This site posed a mixed chemical problem. A binder had to satisfy backbone hydrogen-bonding groups along the target's strands, cover the nonpolar side chains around them, and accommodate acidic loops nearby. The target was a Mut7-C RNAse domain-containing protein from Methanopyri.

Target sequence: MLEKLCRWLRLLGYPTVSAWDIVDPREHEGDEDEVLLELAAEGHLLITRDGVLADRAGRGAIRVESGDVAGQLAEVLTFLGDEPVMNPDESRCPDCNAMVVRVEEGNPGPFEVTWMCPECRKRYWVGGHWREMEAFLDRVRRLMDGAPASSR

Starting minibinder, 69 residues: QNAVASVISLIPYGGYSEAELDWLERELFASSAEDLRAFRELRASQMRTIDDFREFRRLRRRAYRRRRQ

The two are predicted to dock like this:
């Protein structure tokens, strides 16, 4: 559900993970909410659709109400006071959460510049797929501009 | 709903490695004494709050705008 949101936040430059990548739910059966609340107390900002968890975490969580990723991202960026603008020099790898590194030499094909994840070595560049992502972020901006001023 | 995918976390504090912070200092902020000083103050504070993270994001964006122009 929130995996797409996580990947988009990484692309926008936020260090972002699934909470369950940090916490093994098998080791905490029956007290998962308490472990998540401890992450919030340690300075994590939890993003969840679970209203009870969000109520318990208070300022340590954002409750997202939308069922689709564009609405979810609009809600998060509104809370953060940030804009849905992608800059590859700021981006993090959507798979690894590592900061991507600009590569100006030795690039394949016609590209003068690419970006590479130093962990998985996946390469990124500005092309047709990038333009589709920019169109998606334009939609997110329109949702943010038209959204009511409610961040419950 | 899948319980596994129901919670994500932004990691403002500790979400950047020392290597990433060294890279930012050297490659992005070092070209402006003002930006470098501001970044070093944020780095020393360890970006403990979401407000520190917002300031870091604002600083990065300012530095990237200058670099691209």
């Amino acid at each position: 559900m929130l995996e797409k949101l996580c990947r988009w936040l990484r692309l926008l430059g936020y260090p972002t993970v699934s909470a369950w990548d940090i916490v093994d739910p098998r080791e905490h059966e029956g007290d998962e909410d308490e472990v998540l609340l401890e992450l919030a107390a340690e300075g994590h900002l939890l993003i969840t659709r679970d209203g009870v968890l969000a109520d318990r975490a208070g300022r340590g969580a954002i409750r997202v109400e939308s069922g689709d990723v564009a609405g979810q991202l609009a809600e998060v960026l509104t809370f953060l006071g940030d804009e849905p603008v992608m800059n590859p020099d700021e981006s993090r790898c959507p798979d690894c959460n590592a900061m991507v590194v600009r590569v100006e030499e030795g690039n394949p094909g016609p590209f003068e510049v690419t970006w590479m994840c130093p962990e998985c070595r996946k390469r990124y560049w500005v092309g047709g797929h990038w333009r589709e992502m920019e169109a998606f972020l334009d939609r997110v901006r329109r949702l943010m501009d038209g959204a009511p001023a409610s961040s419950r | 709903q899948n319980a596994v995918a129901s919670v994500i976390s932004l990691i403002p504090y500790g979400g950047y490695s020392e290597a990433e912070l060294d890279w930012l200092e050297r490659e992005l902020f070092a070209s402006s004494a003002e930006d470098l000083r501001a970044f070093r103050e944020l780095r020393a504070s360890q970006m403990r709050t979401i407000d520190d993270f917002r300031e870091f994001r604002r600083l990065r964006r300012r530095a990237y705008r200058r670099r691209r122009q």

The binder's strand paired with target Val17 on one side and Leu45 and Ile47 on the other. Its first helix lay against target Met99, and its third presented arginines to target Asp82, Asp89 and Glu90. All structures and binding changes were computed, and none was confirmed by measurement. Each candidate was compared with the parent, the best design up to that point.

## Candidate 1: Ser9

With serine 9 to alanine, the candidate was predicted to outperform its parent. Binder residue 9 kept its backbone bond to target Val17 but gave up hydrogen bonding and packing with target His44. The hydroxyl thus appeared dispensable, though the contacts did not clearly explain the gain. Ala9 was carried forward.

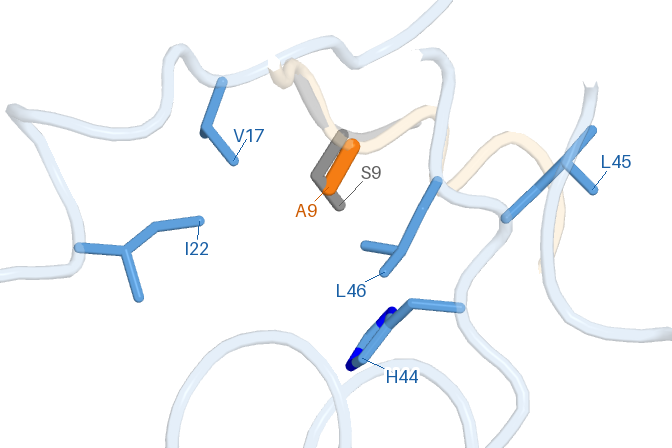
Serine 9 (gray) to alanine (orange), with target Val17, His44 and Leu46 in blue. Only one of the repeated predictions is pictured each time, with dashes for its possible hydrogen bonds; the text goes by what most predictions agree on, which may be fewer bonds.

## Candidate 2: Leu24

After leucine 24 to isoleucine, the binder showed a large loss in predicted affinity. Both side chains touched target Met99 from the first helix. Isoleucine branches at its beta carbon, which helices tolerate less well, so the cost may have lain in the binder's own structure.

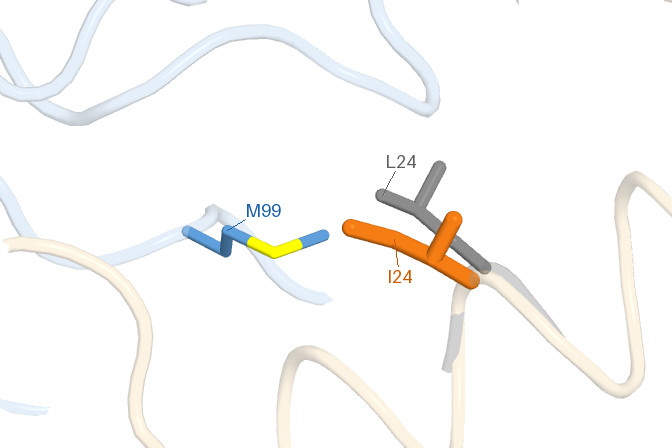
Leucine 24 to isoleucine beside target Met99, with the parent laid onto the new pose.

## Candidate 3: Leu24

Leucine 24 to valine sent modelled binding far below the parent's. The complex could not be placed reliably, leaving the fate of the contact with target Met99 unknown. Valine is also beta-branched, consistent with the same helix penalty.

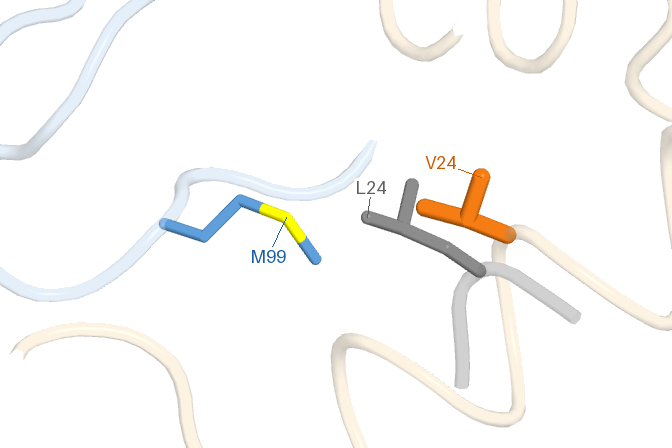
Leucine 24 to valine, laid onto the parent's pose beside target Met99.

## Candidate 4: Ile8 and Tyr64

The variant combining isoleucine 8 to valine with tyrosine 64 to phenylalanine lost predicted affinity. The pose shifted, taking binder residue 8 from the nonpolar patch at target Leu5, Cys6 and Ile47 to Leu39 and His44. On the third helix, Phe64 still met target Asp89 but no longer Arg102. Neither mutation could be blamed alone.

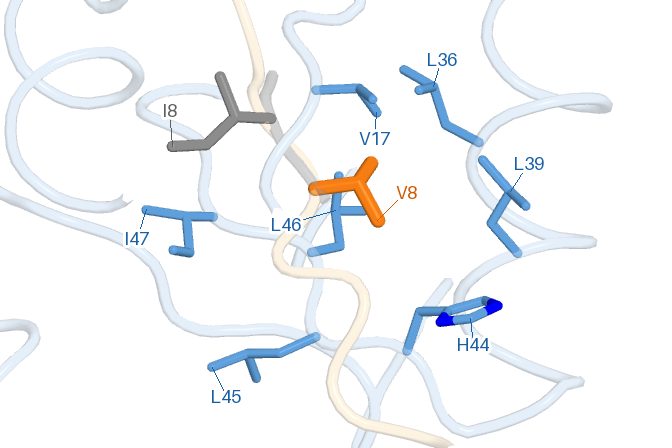
Isoleucine 8 to valine, with target Val17, Leu39, His44 and Ile47.

## Candidate 5: Phe53

For phenylalanine 53 to tryptophan, computed binding went down. This third-helix ring kept target Tyr14 and Pro15 and added Gly13, while binder Ile50 lost target Leu80. The larger indole may have disturbed neighboring packing.

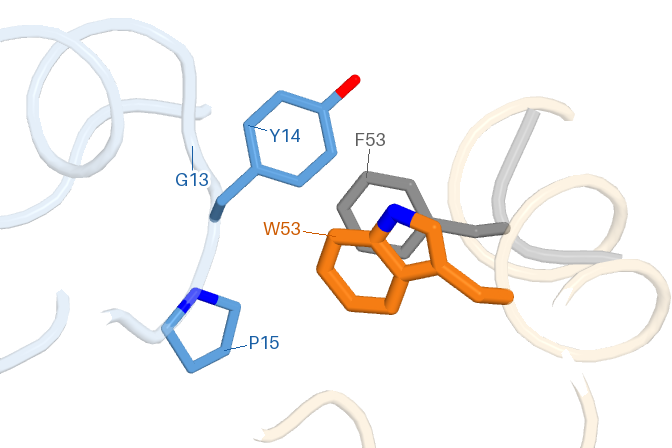
Phenylalanine 53 to tryptophan, with target Gly13, Tyr14 and Pro15.

## Candidate 6: Ala3 and Arg57

Alanine 3 to isoleucine with arginine 57 to histidine left the parent the better predicted binder. In a shifted pose, Ile3 in the binder's opening loop found no stable partner. Binder Arg57 had bonded to the backbone of target Leu12 and formed salt bridges with Asp82 and Glu90, whereas histidine only rested against target Tyr14. A shorter, mostly neutral side chain probably suited this acidic patch less well, though it was not tested alone.

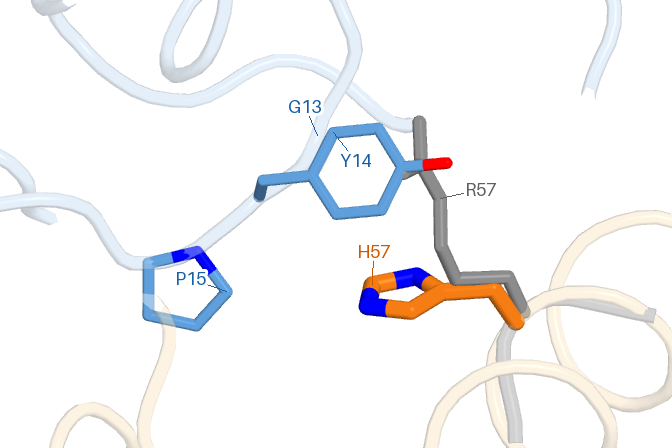
Arginine 57 to histidine near target Gly13, Tyr14 and Pro15, with the parent laid onto the new pose.

## Candidate 7: Tyr64

After tyrosine 64 to arginine, expected affinity fell steeply. The binder's ring had lain against target Asp89 and Arg102, and the variant gave no dependable pose. Lost aromatic packing or repulsion from that target arginine were possible causes.

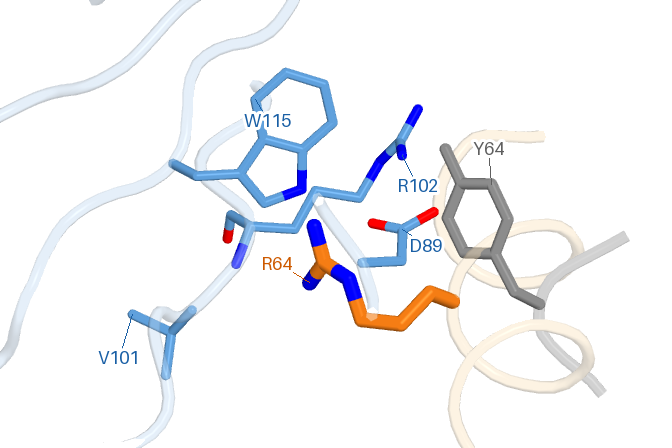
Tyrosine 64 to arginine, laid onto the parent's pose near target Asp89 and Arg102.

## Candidate 8: Leu10 and Ile50

Leucine 10 to glutamine with isoleucine 50 to methionine left modelled binding about flat. As the pose shifted, binder residue 10 left a nonpolar cluster including target Leu9, Tyr14 and Leu45 for Pro15 and His44. Binder Met50 kept target Leu80 and added Tyr14 and Asp82, perhaps compensating. Neither mutation was kept.

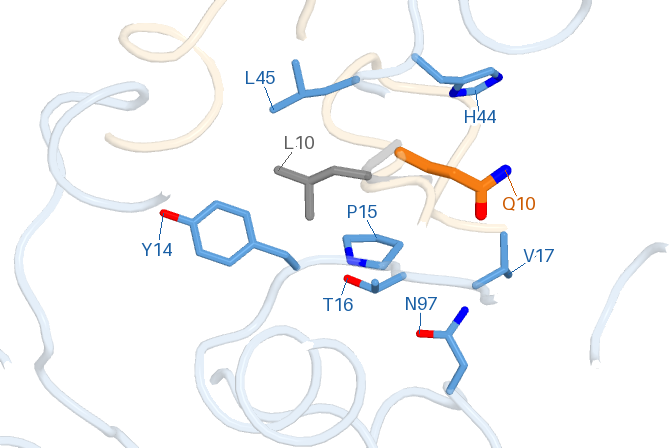
Leucine 10 to glutamine, with target Tyr14, Pro15 and His44.

## Candidate 9: Val7 and Leu24

The variant pairing valine 7 to isoleucine with leucine 24 to phenylalanine lost computed affinity. Binder residue 7 left target Ala19 and Leu36 for Leu5, Cys6 and Ile47, taking the place of binder Ile8 as the strand slid. Binder Phe24 still touched target Met99. Either the slide or the bulkier ring could have been costly.

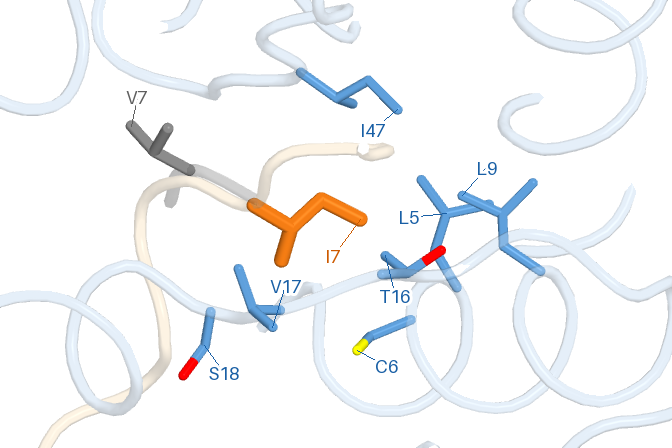
Valine 7 to isoleucine, with target Leu5, Cys6 and Ile47.

## Candidate 10: Ile8 and Pro12

For isoleucine 8 to valine with proline 12 to asparagine, predicted binding went up. Binder Val8 retained target Leu5 and Ile47 and reached Arg49. Proline had only grazed target Pro15, but asparagine paired with its backbone and lay against target His44. The pose shifted, and binder Ala9 released target Val17.

Unlike proline, asparagine has a backbone NH, which plausibly allowed a new register, or alignment of the paired strands. This comparison could not divide the credit, and both mutations were carried forward.

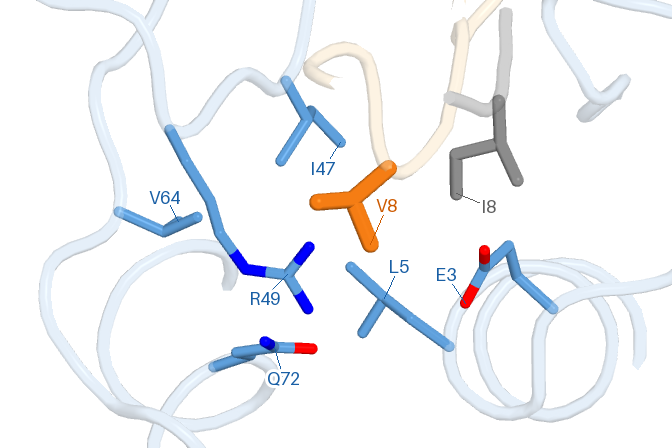
Isoleucine 8 to valine near target Leu5, Ile47 and Arg49, with the parent laid onto the new pose.

## Candidate 11: Arg60

With arginine 60 to glutamine, the candidate was expected to bind better than its parent. This third-helix position lost its hydrogen bond to the backbone of target Asp89 and found no lasting replacement. Elsewhere, binder Tyr13 engaged target His44, and binder Arg48 formed a salt bridge with target Glu42. The benefit seemed indirect, perhaps from less charge crowding on an arginine-rich helix. Gln60 was carried forward.

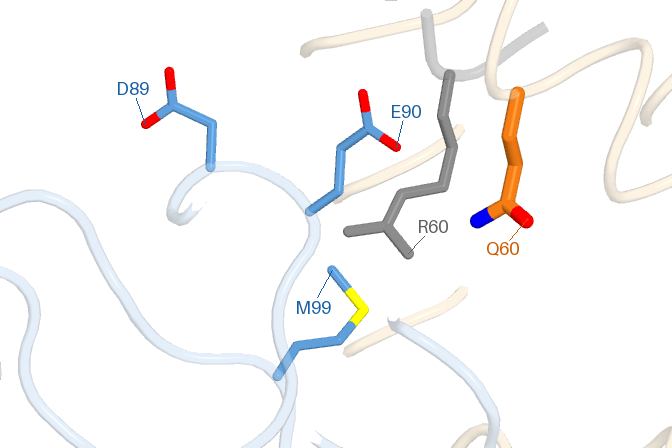
Arginine 60 to glutamine, with target Asp89, Glu90 and Met99.

## Candidate 12: Asn12

After asparagine 12 to proline, the binder showed a large loss in modelled affinity. Packing against target His44 survived, but the backbone bond to target Pro15 vanished, as proline's missing NH would suggest. This reversal isolated position 12 and supported its role in the earlier gain, without showing that asparagine specifically was required.

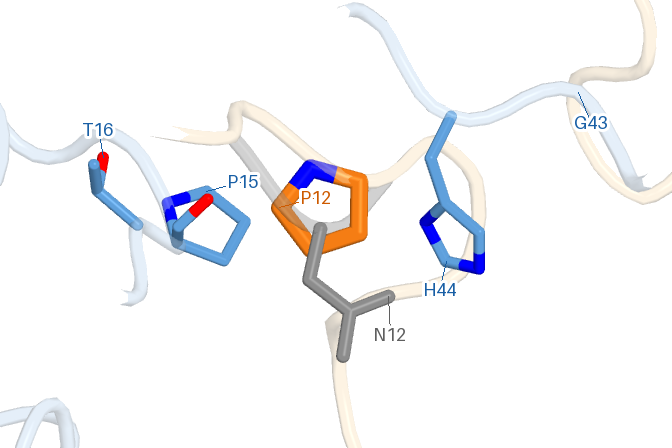
Asparagine 12 to proline, with target Pro15 and His44.

## Candidate 13: Leu10 and Leu24

Leucine 10 to methionine with leucine 24 to histidine kept computed binding roughly level. Binder Met10 preserved the backbone bond to target Val17 and packing with Ala19, Leu39 and Leu46, as might suit a similarly nonpolar residue. Binder His24, which is not beta-branched, still met target Met99. Both appeared tolerated, although opposing effects could have cancelled. The parent stayed.

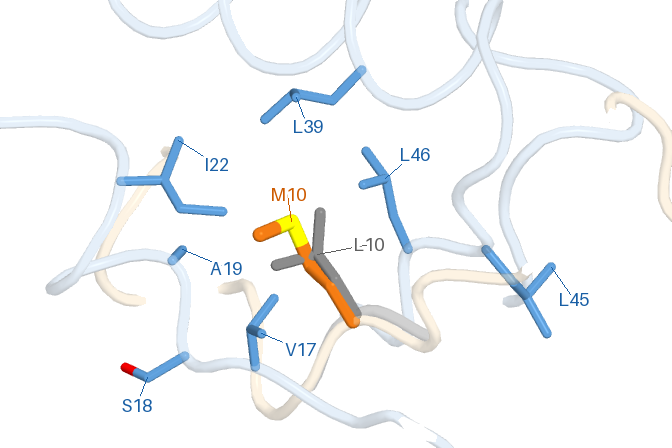
Leucine 10 to methionine, with target Val17, Ala19, Ile22, Leu39 and Leu46.

## Candidate 14: Val7

The valine 7 to threonine variant lost much of its predicted affinity. This loop residue traded target Ala19 and Leu36 for Met1, and binder Val8 lost target Leu5 and Arg49. Threonine resembles valine in shape, so its hydroxyl was probably unwelcome on that nonpolar surface.

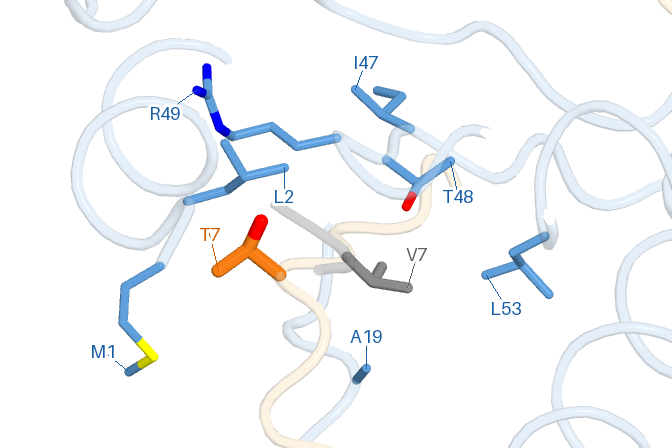
Valine 7 to threonine, with target Met1, Leu2 and Ala19.

## Candidate 15: Tyr13

Tyrosine 13 to tryptophan left the parent by far the better predicted binder. Just beyond the binder's strand, Tyr13 had bonded to the backbones of target Gly43 and His44 and nestled against Leu45. Tryptophan held no consistent contact, suggesting that its larger ring did not fit.

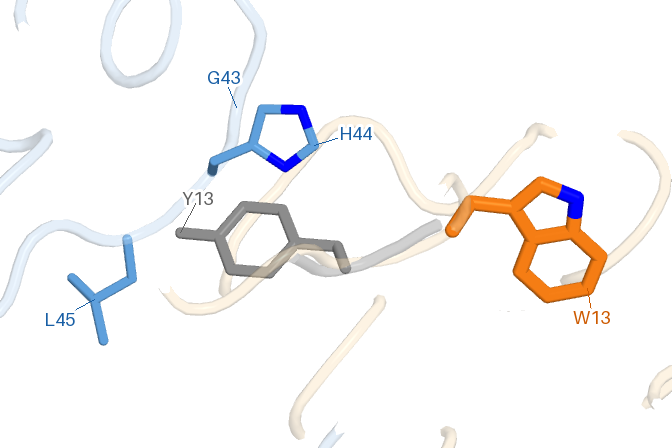
Tyrosine 13 to tryptophan, with target Gly43, His44 and Leu45.

## Candidate 16: Asp51

After aspartate 51 to alanine, computed affinity dropped sharply. The third helix lost its salt bridge to target Arg59, and distant binder Val4, Ser6 and Val8 also lost contacts. The charge may have helped position the whole binder.

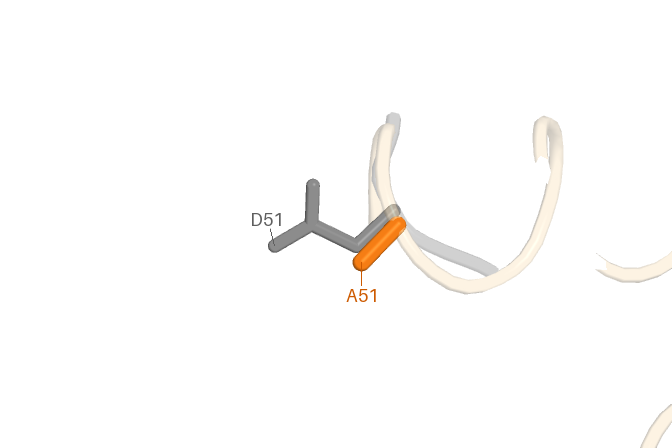
Aspartate 51 to alanine, with the parent laid onto the new pose and no target residue near enough to draw.

## Candidate 17: Ala5

For alanine 5 to lysine, modelled binding went down. Alanine in this loop had only brushed target Leu2 and Trp20. Lysine lay against that tryptophan, but the salt bridges to target Glu42 and Arg59 disappeared. Those remote losses may have outweighed the added packing.

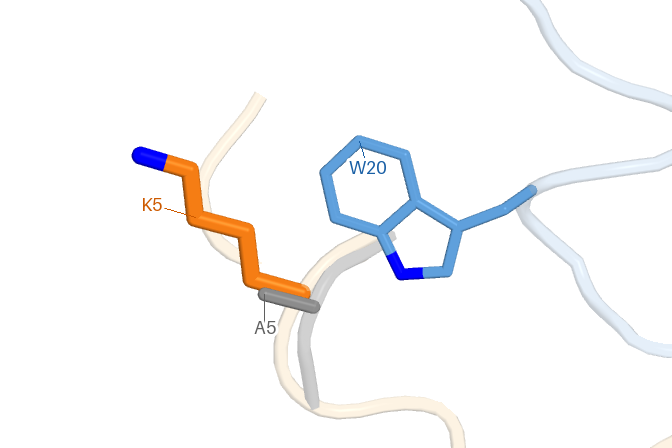
Alanine 5 to lysine, with target Trp20.

## What the predictions favored

Candidate 11 was the best overall, with far better predicted binding than the start. It carried isoleucine 8 to valine, serine 9 to alanine, proline 12 to asparagine and arginine 60 to glutamine.

Final sequence: QNAVASVVALINYGGYSEAELDWLERELFASSAEDLRAFRELRASQMRTIDDFREFRRLQRRAYRRRRQ

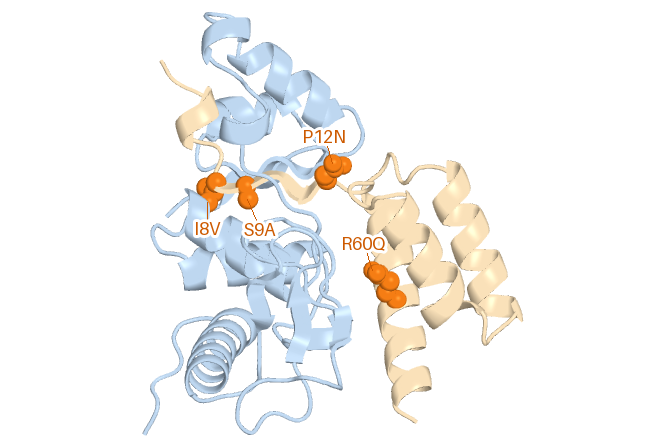
The final complex, with the target pale blue, the binder pale orange and the mutated side chains as orange spheres.

The predictions favored a largely nonpolar binder strand with backbone pairing through position 12. Binder Val8 and Ala9 paired with target Ile47, Leu10 with target Val17, Ile11 with target Leu45, and Asn12 with target Pro15. Flanking this strand, binder position 7 did best with nonpolar valine and position 13 with tyrosine.

On the binder's helices, the models favored leucine at 24 against target Met99, phenylalanine at 53 against target Tyr14 and Pro15, and tyrosine at 64 against target Asp89. Complementary charges completed the interface: binder Asp51 with target Arg59, binder Arg48 with target Glu42, and binder Arg57 and Arg61 with target Asp82. At binder position 60, neutral glutamine was preferred to arginine.

In the binder, the predictions argued against proline at 12, beta-branching at 24, threonine at 7, tryptophan at 13 or 53, lysine at 5, arginine at 64 and removal of the acid at 51.